The target is a putative phage metallopeptidase domain-containing protein from Thermoproteota, and the sequence shown may be a single domain of it.

Target sequence: MKYRRDQRLEEAIHLLIDALGLDYIDKGRVYAAWSTGSTTRAYARIWGLPSPFARLGLCKPMYVIELVSENFRELSCRERISVLVHELLHIPRSFSGGLRNHGEWSRWHNIRGLLARIPRDVAERVCRLLEESTEPQP

Starting minibinder, 93 residues: QRIFNSEMMQDPQLRRLIEELARRIRRLIRALERHNASPAALSFARLMLEFFLAFLDPAYTQADLRAIYNEMMGQPNLPRIYREILAIARAEQ

The predicted pose of the binder on its target:
């Protein structure tokens, strides 16, 4: 399995964090990469450092959002945004490390309501960045 | 799911961040040794170091990383271990 970080992916993620007011997320600690060669059925998944590293003060939390090339590219713009927002919600509101499960974040967020708050021009920018990132760099 | 894949460390920026964390853990272990920390605290910190060294080494599989993580998180009385390590880290300031 291979990973490719892409600045356009990370910009798209940062735009979503801003548009949704997820101010507890340190954008400088959230990265994004395309994966190739995965057998997963997931569209995207979030990875993080184990919680003791932040808990013991060794570093700030660090996360990577993996976009699974084989599956994510098939999604519509609306679906791509929904998937990415879903992954971001696994980041705890304390930003103290680790990942919260669906049950934990769903108590604080209505994902349909969050998606409705994204301005149309921001959503279009996000989807352009995601699409551009699928192509080779010159 | 919550553990970085070692193949992600091909990115130079992410690799440099993890290497710095490994250096910080080595300094922590030396501080724990100077303060005669409990065997449990020393063992935990050494597992944290082993995790990052294995994470940087492409010969380690995801299953190997998971096994180190599980041993680390399976230590008894983690809150006491954390309190001891934090107290020593503050004393080194």
């Amino acid at each position: 399995m291979k990973y490719r970080r892409d600045q356009r992916l990370e910009e798209a993620i940062h735009l979503l964090i801003d548009a949704l007011g997820l101010d507890y997320i340190d954008k400088g600690r959230v990265y994004a990469a395309w994966s190739t060669g995965s057998t997963t059925r997931a569209y995207a998944r979030i990875w993080g450092l184990p919680s003791p590293f932040a808990r013991l003060g060794l570093c700030k939390p660090m996360y990577v959002i993996e976009l699974v090339s084989e599956n994510f590219r098939e999604l519509s713009c609306r679906e791509r945004i929904s998937v990415l927002v879903h992954e971001l919600l696994h980041i705890p509101r304390s930003f103290s490390g680790g990942l919260r499960n669906h049950g934990e974040w769903s108590r604080w967020h209505n994902i349909r309501g969050l998606l409705a708050r994204i301005p149309r021009d921001v959503a279009e920018r996000v989807c352009r960045l995601l699409e551009e990132s699928t192509e080779p760099q010159p | 799911q919550r553990i970085f894949n070692s193949e992600m460390m091909q990115d130079p920026q992410l690799r440099r961040l993890i290497e710095e964390l490994a250096r910080r853990i080595r300094r922590l272990i030396r501080a724990l040794e100077r303060h005669n920390a409990s065997p449990a605290a020393l063992s935990f910190a050494r597992l944290m170091l082993e995790f990052f060294l294995a994470f940087l080494d492409p010969a380690y599989t995801q299953a190997d990383l998971r096994a180190i993580y599980n041993e680390m998180m399976g230590q008894p009385n983690l809150p006491r271990i954390y309190r001891e390590i934090l107290a020593i880290a503050r004393a080194e300031q």

The site on the target combines a strand surface, including Tyr3, Arg5, Tyr31, Trp47, Gly48, Met62 and Val64, with a largely nonpolar stretch of loop and helix from Leu49 to Cys59. All structures and binding changes described here come from computer prediction, with nothing measured in a laboratory. Each variant is made from, and compared with, the working design, meaning the best binder so far.

## Variant 1

Binder Leu14 rests against target Arg5 and Tyr31, and binder Ile85 against target Leu56. What happens with Leu14→Lys and Ile85→Tyr together?

The variant is expected to be a much weaker binder and is set aside. It has no reliable placement on the target. Lysine may be repelled by target Arg5, and tyrosine's hydroxyl may suit a nonpolar contact poorly, but the two effects cannot be separated.

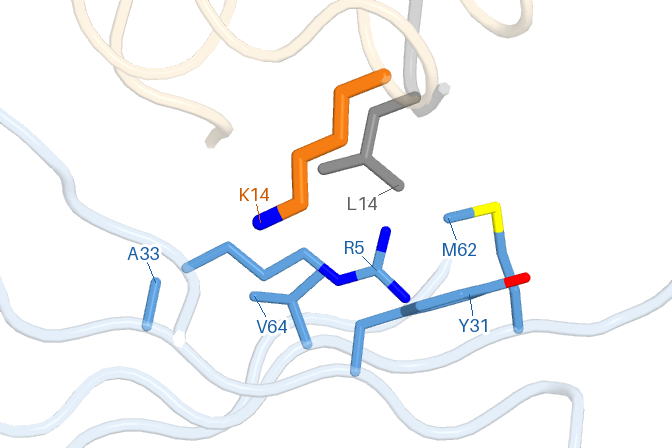
Leu14→Lys near target Arg5, Tyr31 and Met62, with the old side chain gray, the new one orange and target residues blue. In every panel, a dashed line is a polar contact in that particular model; the text goes by what most predictions agree on, which may be fewer bonds.

## Variant 2

In the binder's opening loop, Arg2 makes a backbone-to-backbone hydrogen bond with target Gly48. How does Arg2→Lys fare?

Predicted binding is about the same, so arginine stays. Lysine keeps the hydrogen bond and lies against target Arg45 and Trp47, while binder Gln1 gains contact with target Leu99. One long, positive side chain apparently stands in for another.

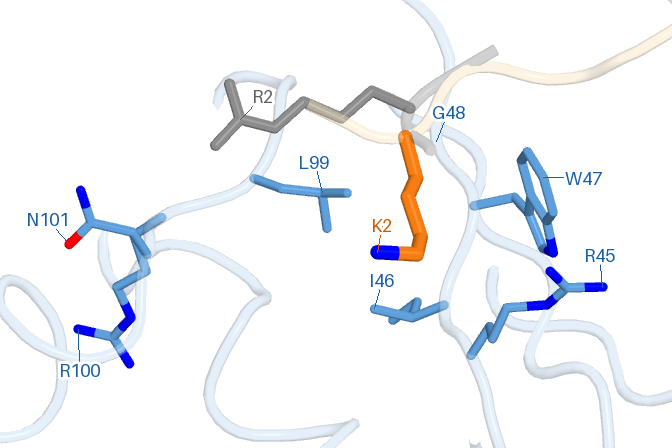
Arg2→Lys beside target Arg45, Trp47 and Gly48.

## Variant 3

On binder helix 3, Met48 touches target Phe53 and Leu56, and binder Phe52 touches target Leu49 and Phe53. What follows from Met48→Trp with Phe52→Met?

A weaker binder is expected, and neither substitution is kept. Tryptophan retains only target Phe53, and the new methionine finds no steady partner. Binder Met8, Arg24 and Phe51 also lose contacts. The bulky indole may disturb the fit, although either substitution could be responsible.

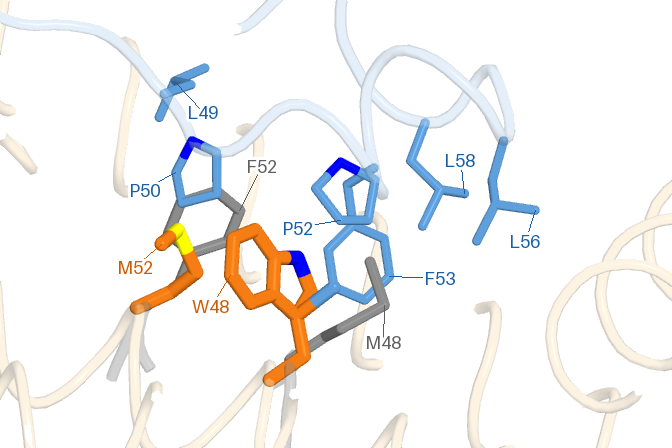
Met48→Trp and Phe52→Met with target Leu49, Phe53 and Leu56.

## Variant 4

Tyr82, on binder helix 5, lies against target Pro52, Arg55 and Leu56. What does Tyr82→Arg do?

This is expected to be a far weaker binder, so tyrosine remains. No dependable bound arrangement emerges. A likely reason is that arginine removes an aromatic packing surface while bringing a positive charge close to target Arg55.

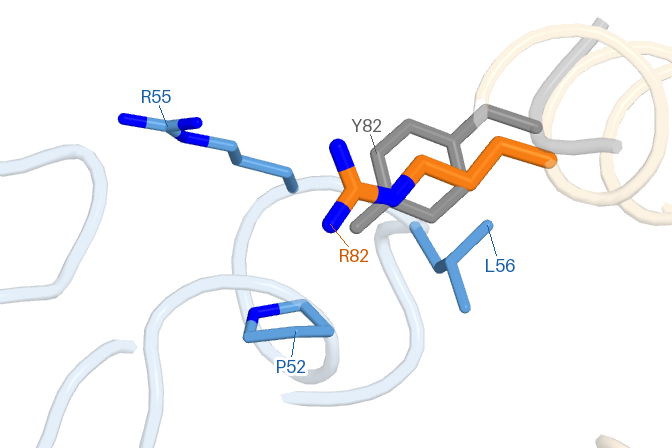
Tyr82→Arg beside target Pro52, Arg55 and Leu56.

## Variant 5

The binder's first residue, Gln1, only grazes target Leu99. How does Gln1→Tyr compare?

It is expected to bind about equally well and is not adopted. The ring settles against target Gly98 and Leu99, while binder Arg24 loses its packing against target Leu58. Extra contact at a chain end, which is often mobile, may be worth little.

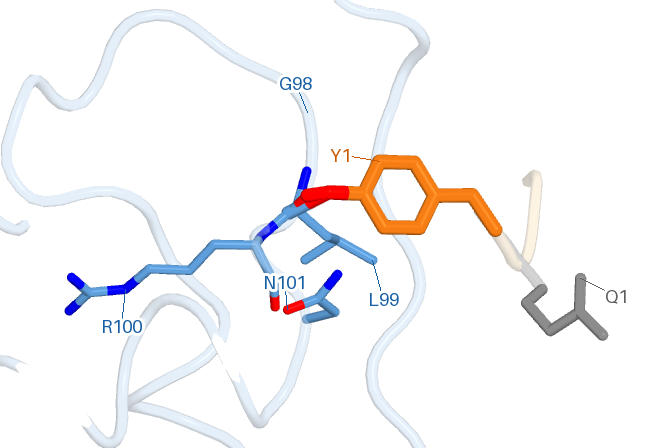
Gln1→Tyr near target Gly98 and Leu99, with the old binder overlaid on the new pose.

## Variant 6

Ile18, on binder helix 2, brushes target Leu49, while binder Met48 sits against target Phe53 and Leu56. What comes of Ile18→Val plus Met48→Arg?

The pair is expected to give a much weaker binder, with no trustworthy pose, and the starting sequence remains the working design. Burying arginine's charge among nonpolar target residues is the likelier problem, though the valine is never tested alone.

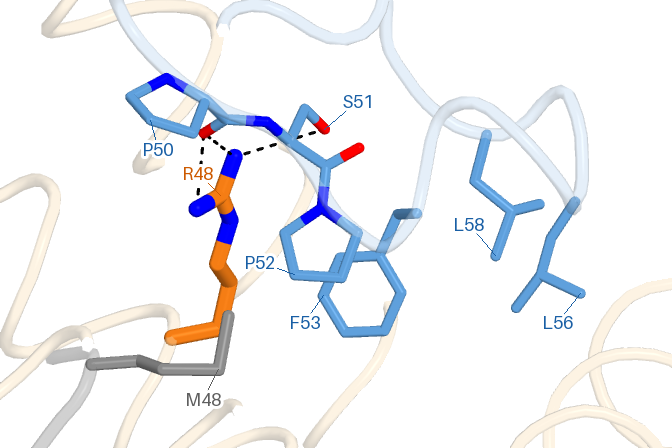
Met48→Arg near target Phe53, Leu56 and Leu58.

## Variant 7

Ile3, in the binder's opening loop, makes only glancing contact with target Trp47 and Gly48. What is the effect of Ile3→Phe?

The variant is expected to be a much stronger binder and becomes the working design. Phenylalanine reaches target Pro50, and the favorable stacking of an aromatic ring on proline plausibly explains the gain. Binder Phe55 and Gln62 also pick up target Leu49 and Trp47, respectively, although binder Asn5, Met8 and Tyr82 give up some packing.

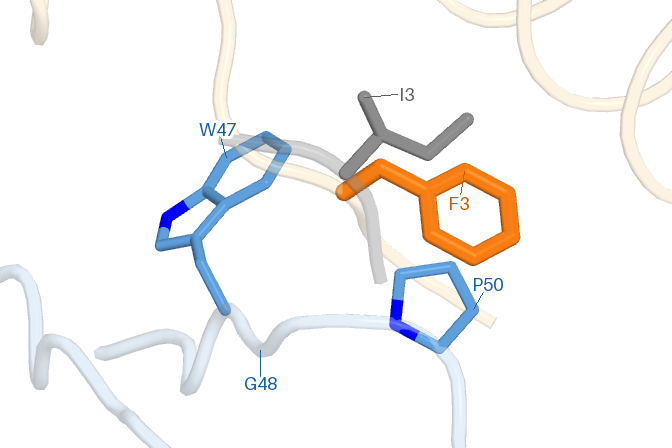
Ile3→Phe with target Trp47, Gly48 and Pro50.

## Variant 8

Binder Phe4 nestles among target Trp47, Gly48, Leu49, Met62, Tyr63 and Val64, and binder Gln13 hydrogen-bonds to target Arg5. How do Phe4→Leu and Gln13→Glu perform together?

Little change in binding is predicted, and the working design stands. Leucine keeps all those neighbors except target Tyr63 and adds a backbone hydrogen bond to target Gly48. Glutamate forms a salt bridge with target Arg5. Each replacement seems to do much the same job as its predecessor.

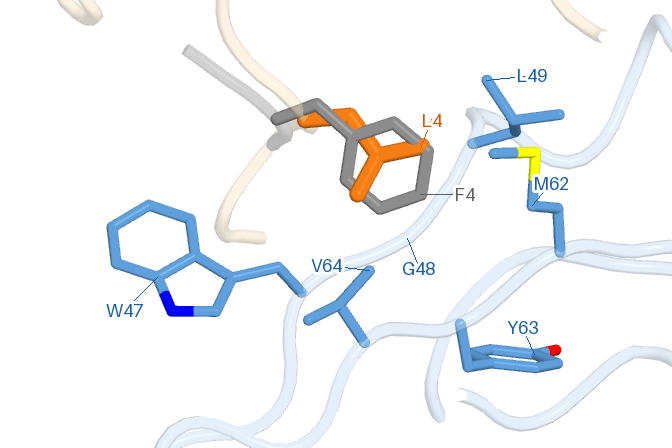
Phe4→Leu among target Trp47, Gly48, Leu49 and Met62.

## Variant 9

Binder Asn5 lightly touches target Tyr3 and Trp47. Arg24, on binder helix 2, leans on target Leu58 and hydrogen-bonds to its backbone. What results from Asn5→Phe with Arg24→Val?

A much weaker binder is expected, and both substitutions are dropped. Phenylalanine contacts target Met1, Tyr3 and Trp47, but valine scarcely reaches target Leu58 and cannot supply the hydrogen bond. Binder Gln62 also loses target Trp47. Losing the arginine's hold may outweigh the added packing, though the new ring could itself be unfavorable.

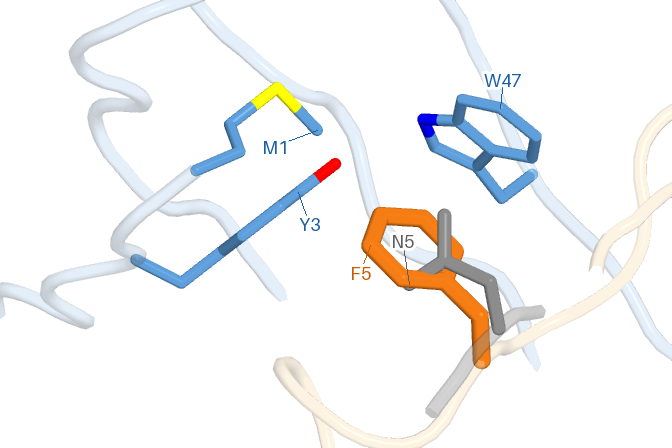
Asn5→Phe beside target Met1, Tyr3 and Trp47.

## Variant 10

Ile25, on binder helix 2, meets target Phe53. What happens when Ile25→Val shortens it by one carbon?

The result is expected to be a weaker binder, so isoleucine stays. Valine loses target Phe53 and only skims target Leu58. Binder Phe52 and Gln62 lose contacts, while binder Met8 and Leu14 gain some. In this working design, the extra carbon probably helps bridge the gap to the target's ring.

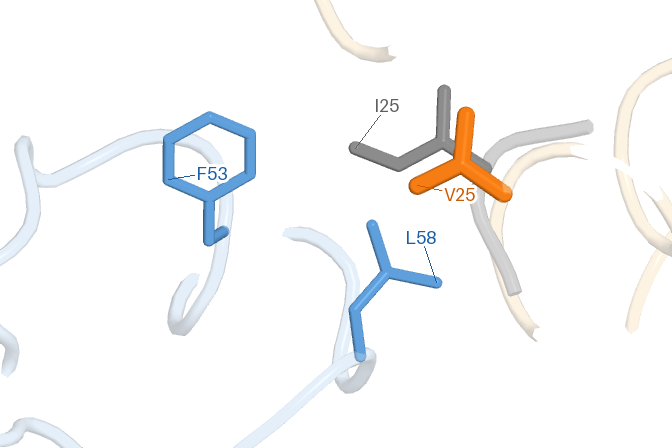
Ile25→Val with target Phe53 and Leu58.

## Variant 11

Binder Phe52 contacts target Leu49 and Phe53, and binder Ile85 contacts target Leu56. Where do Phe52→Val and Ile85→Phe lead?

Together they are expected to make a much stronger binder, and both join Phe3 in the working design. Valine keeps target Phe53, and the new phenylalanine keeps target Leu56. Binder Asn5 gains a hydrogen bond to target Tyr3, and binder Leu14 and Leu17 now reach target Met62 and Tyr31, respectively. Redistributing bulk may let the helices seat better, but neither substitution can be credited alone.

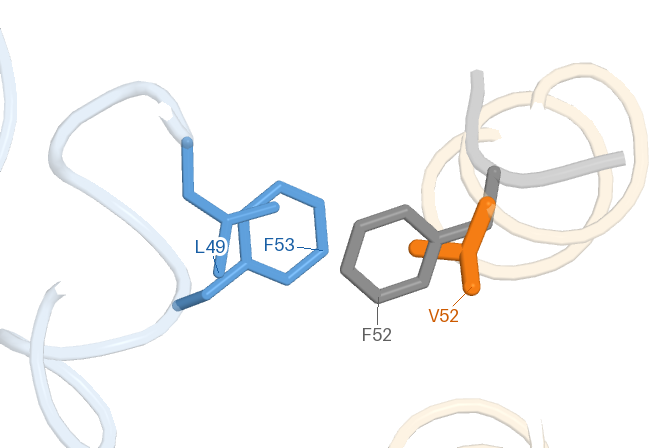
Phe52→Val beside target Leu49 and Phe53.

## Variant 12

Binder Phe4 now touches target Trp47, Gly48, Leu49, Met62 and Val64. What does Phe4→Leu do by itself?

Expected binding is essentially unchanged, and phenylalanine is retained. Leucine gives up target Val64, which binder Met8 picks up, and makes a backbone hydrogen bond with target Gly48. This nonpolar patch evidently does not require an aromatic ring.

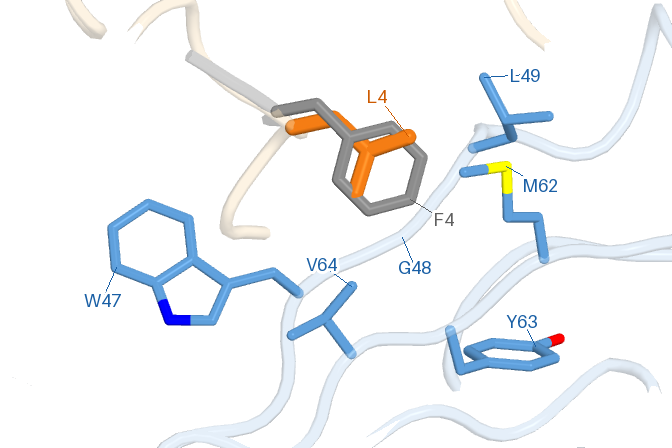
Phe4→Leu with target Trp47, Gly48, Met62 and Val64.

## Variant 13

With binder Phe4 in that same patch and binder Gln13 hydrogen-bonded to target Arg5, how does the current working design respond to Phe4→Leu plus Gln13→Glu?

The variant is expected to be a comparable binder and is not carried forward. Leucine again cedes target Val64 to binder Met8, and glutamate makes a salt bridge with target Arg5. These look like roughly even exchanges.

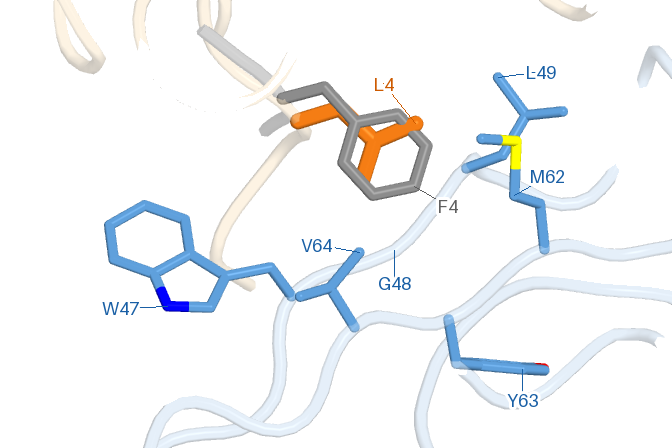
Phe4→Leu near target Trp47, Leu49, Met62 and Val64.

## Variant 14

Binder Arg2 now lies along target Arg45 and Trp47, placing two positive charges close together. What does Arg2→Asn bring?

It is expected to yield a far weaker binder, and arginine is kept. Asparagine makes only faint contact with target Tyr3, and the binder shifts position. Binder Phe3 leaves target Pro50 for target Tyr3 and Val64, and binder Phe4 loses target Trp47 and Gly48. Asparagine may be too short to hold the loop in place, a cost exceeding any relief of repulsion.

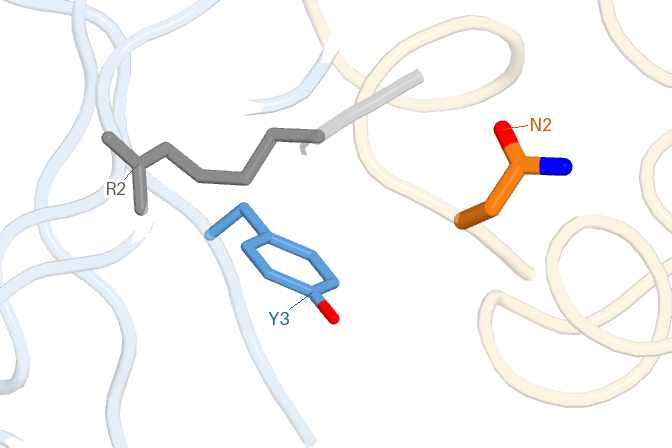
Arg2→Asn near target Tyr3, with the old binder overlaid on the new pose.

## Variant 15

Gln13, on binder helix 2, hydrogen-bonds to target Arg5. How does Gln13→Glu fare alone?

Binding is predicted to stay level, so glutamine remains. A salt bridge replaces the hydrogen bond, with no changes elsewhere. The added attraction may be offset by the cost of drawing charged groups away from water.

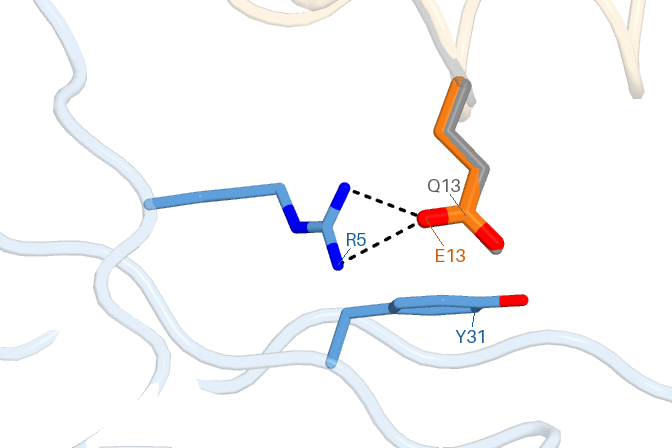
Gln13→Glu beside target Arg5 and Tyr31.

## Variant 16

Binder Phe4 occupies the patch around target Trp47 and Met62, and binder Ile25 touches target Phe53. What is the outcome of Phe4→Leu with Ile25→Val?

A binder of similar strength is expected, and the working design is unchanged. Leucine covers the same patch and hydrogen-bonds through its backbone to target Gly48. Valine this time keeps target Phe53, although binder Met48 loses target Leu58. The contrast with variant 10 suggests that valine suffices when the surrounding residues let it reach the ring.

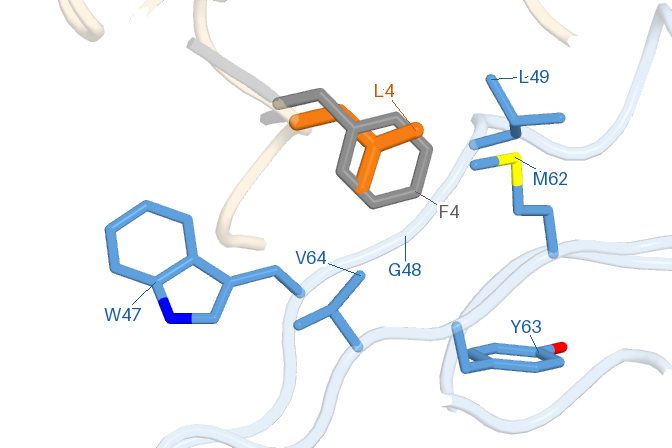
Phe4→Leu against target Trp47, Gly48, Leu49 and Val64.

## Variant 17

Binder Arg2 rests on target Arg45 and Trp47, while Thr61, in a binder loop, has no lasting contact with the target. What about Arg2→Gln with Thr61→Ser?

This variant is expected to bind about as well, and neither substitution is taken up. Glutamine preserves both contacts, and serine remains uninvolved. Alongside the lysine and asparagine results, this suggests that length matters more than charge at binder position 2.

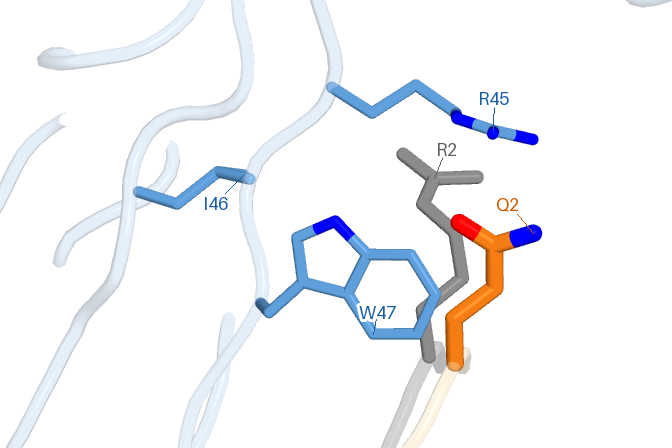
Arg2→Gln with target Arg45, Ile46 and Trp47.

## Variant 18

Binder Phe4 is surrounded by target Trp47, Gly48, Leu49, Met62 and Val64. How does Phe4→Ile turn out?

No real difference in binding is predicted, and phenylalanine stays. Isoleucine loses target Met62 and Val64 but adds a backbone hydrogen bond to target Gly48. Binder Met8 and Phe55 gain contacts while binder Asn5, Leu17 and Ile18 lose some, so the changes may cancel.

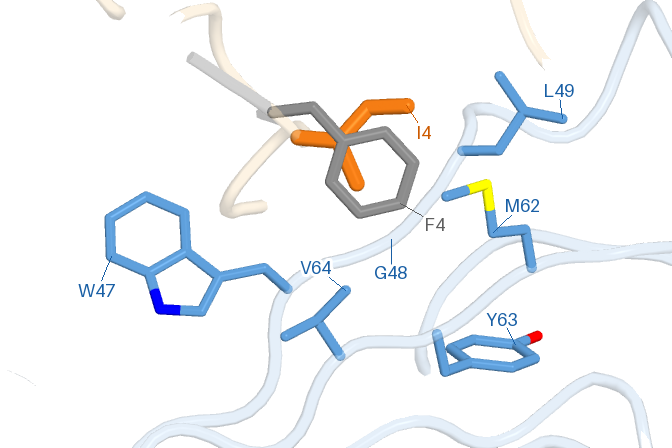
Phe4→Ile among target Trp47, Gly48, Leu49 and Met62.

## What the target favors

The best design overall is variant 11, which carries Ile3→Phe, Phe52→Val and Ile85→Phe and is expected to be a much stronger binder than the start.

Final sequence: QRFFNSEMMQDPQLRRLIEELARRIRRLIRALERHNASPAALSFARLMLEFVLAFLDPAYTQADLRAIYNEMMGQPNLPRIYREFLAIARAEQ

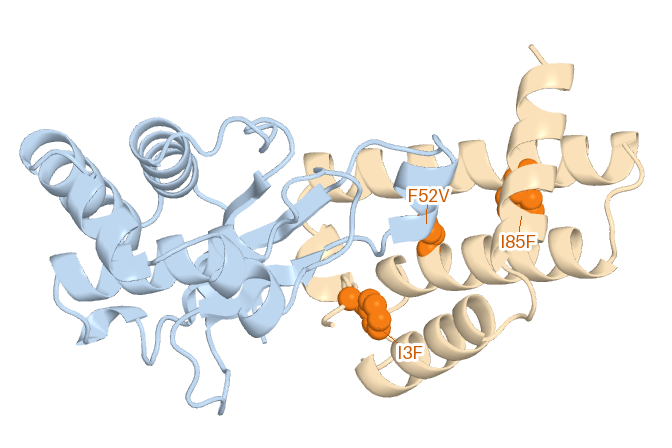
The final complex, with the target pale blue, the binder pale orange and the side chains from Ile3→Phe, Phe52→Val and Ile85→Phe as orange spheres.

In the binder's opening loop, the predictions favor a long side chain at position 2 against target Arg45 and Trp47, phenylalanine at 3 against target Pro50, and phenylalanine, leucine or isoleucine at 4. Near target Arg5, binder position 13 accepts glutamine or glutamate.

Around target Pro52, Phe53, Leu56 and Leu58, they favor a closely fitted, mostly nonpolar face: binder Ile25, Met48 and Tyr82, with Val52 and Phe85 as a pair and Arg24 bonding to the target backbone.

They argue against asparagine at binder position 2, arginine at 82, and shortening position 25 where that costs contact with target Phe53. Less certainly, since the evidence comes from paired substitutions, they also argue against lysine at binder position 14, valine at 24, and arginine or tryptophan at 48.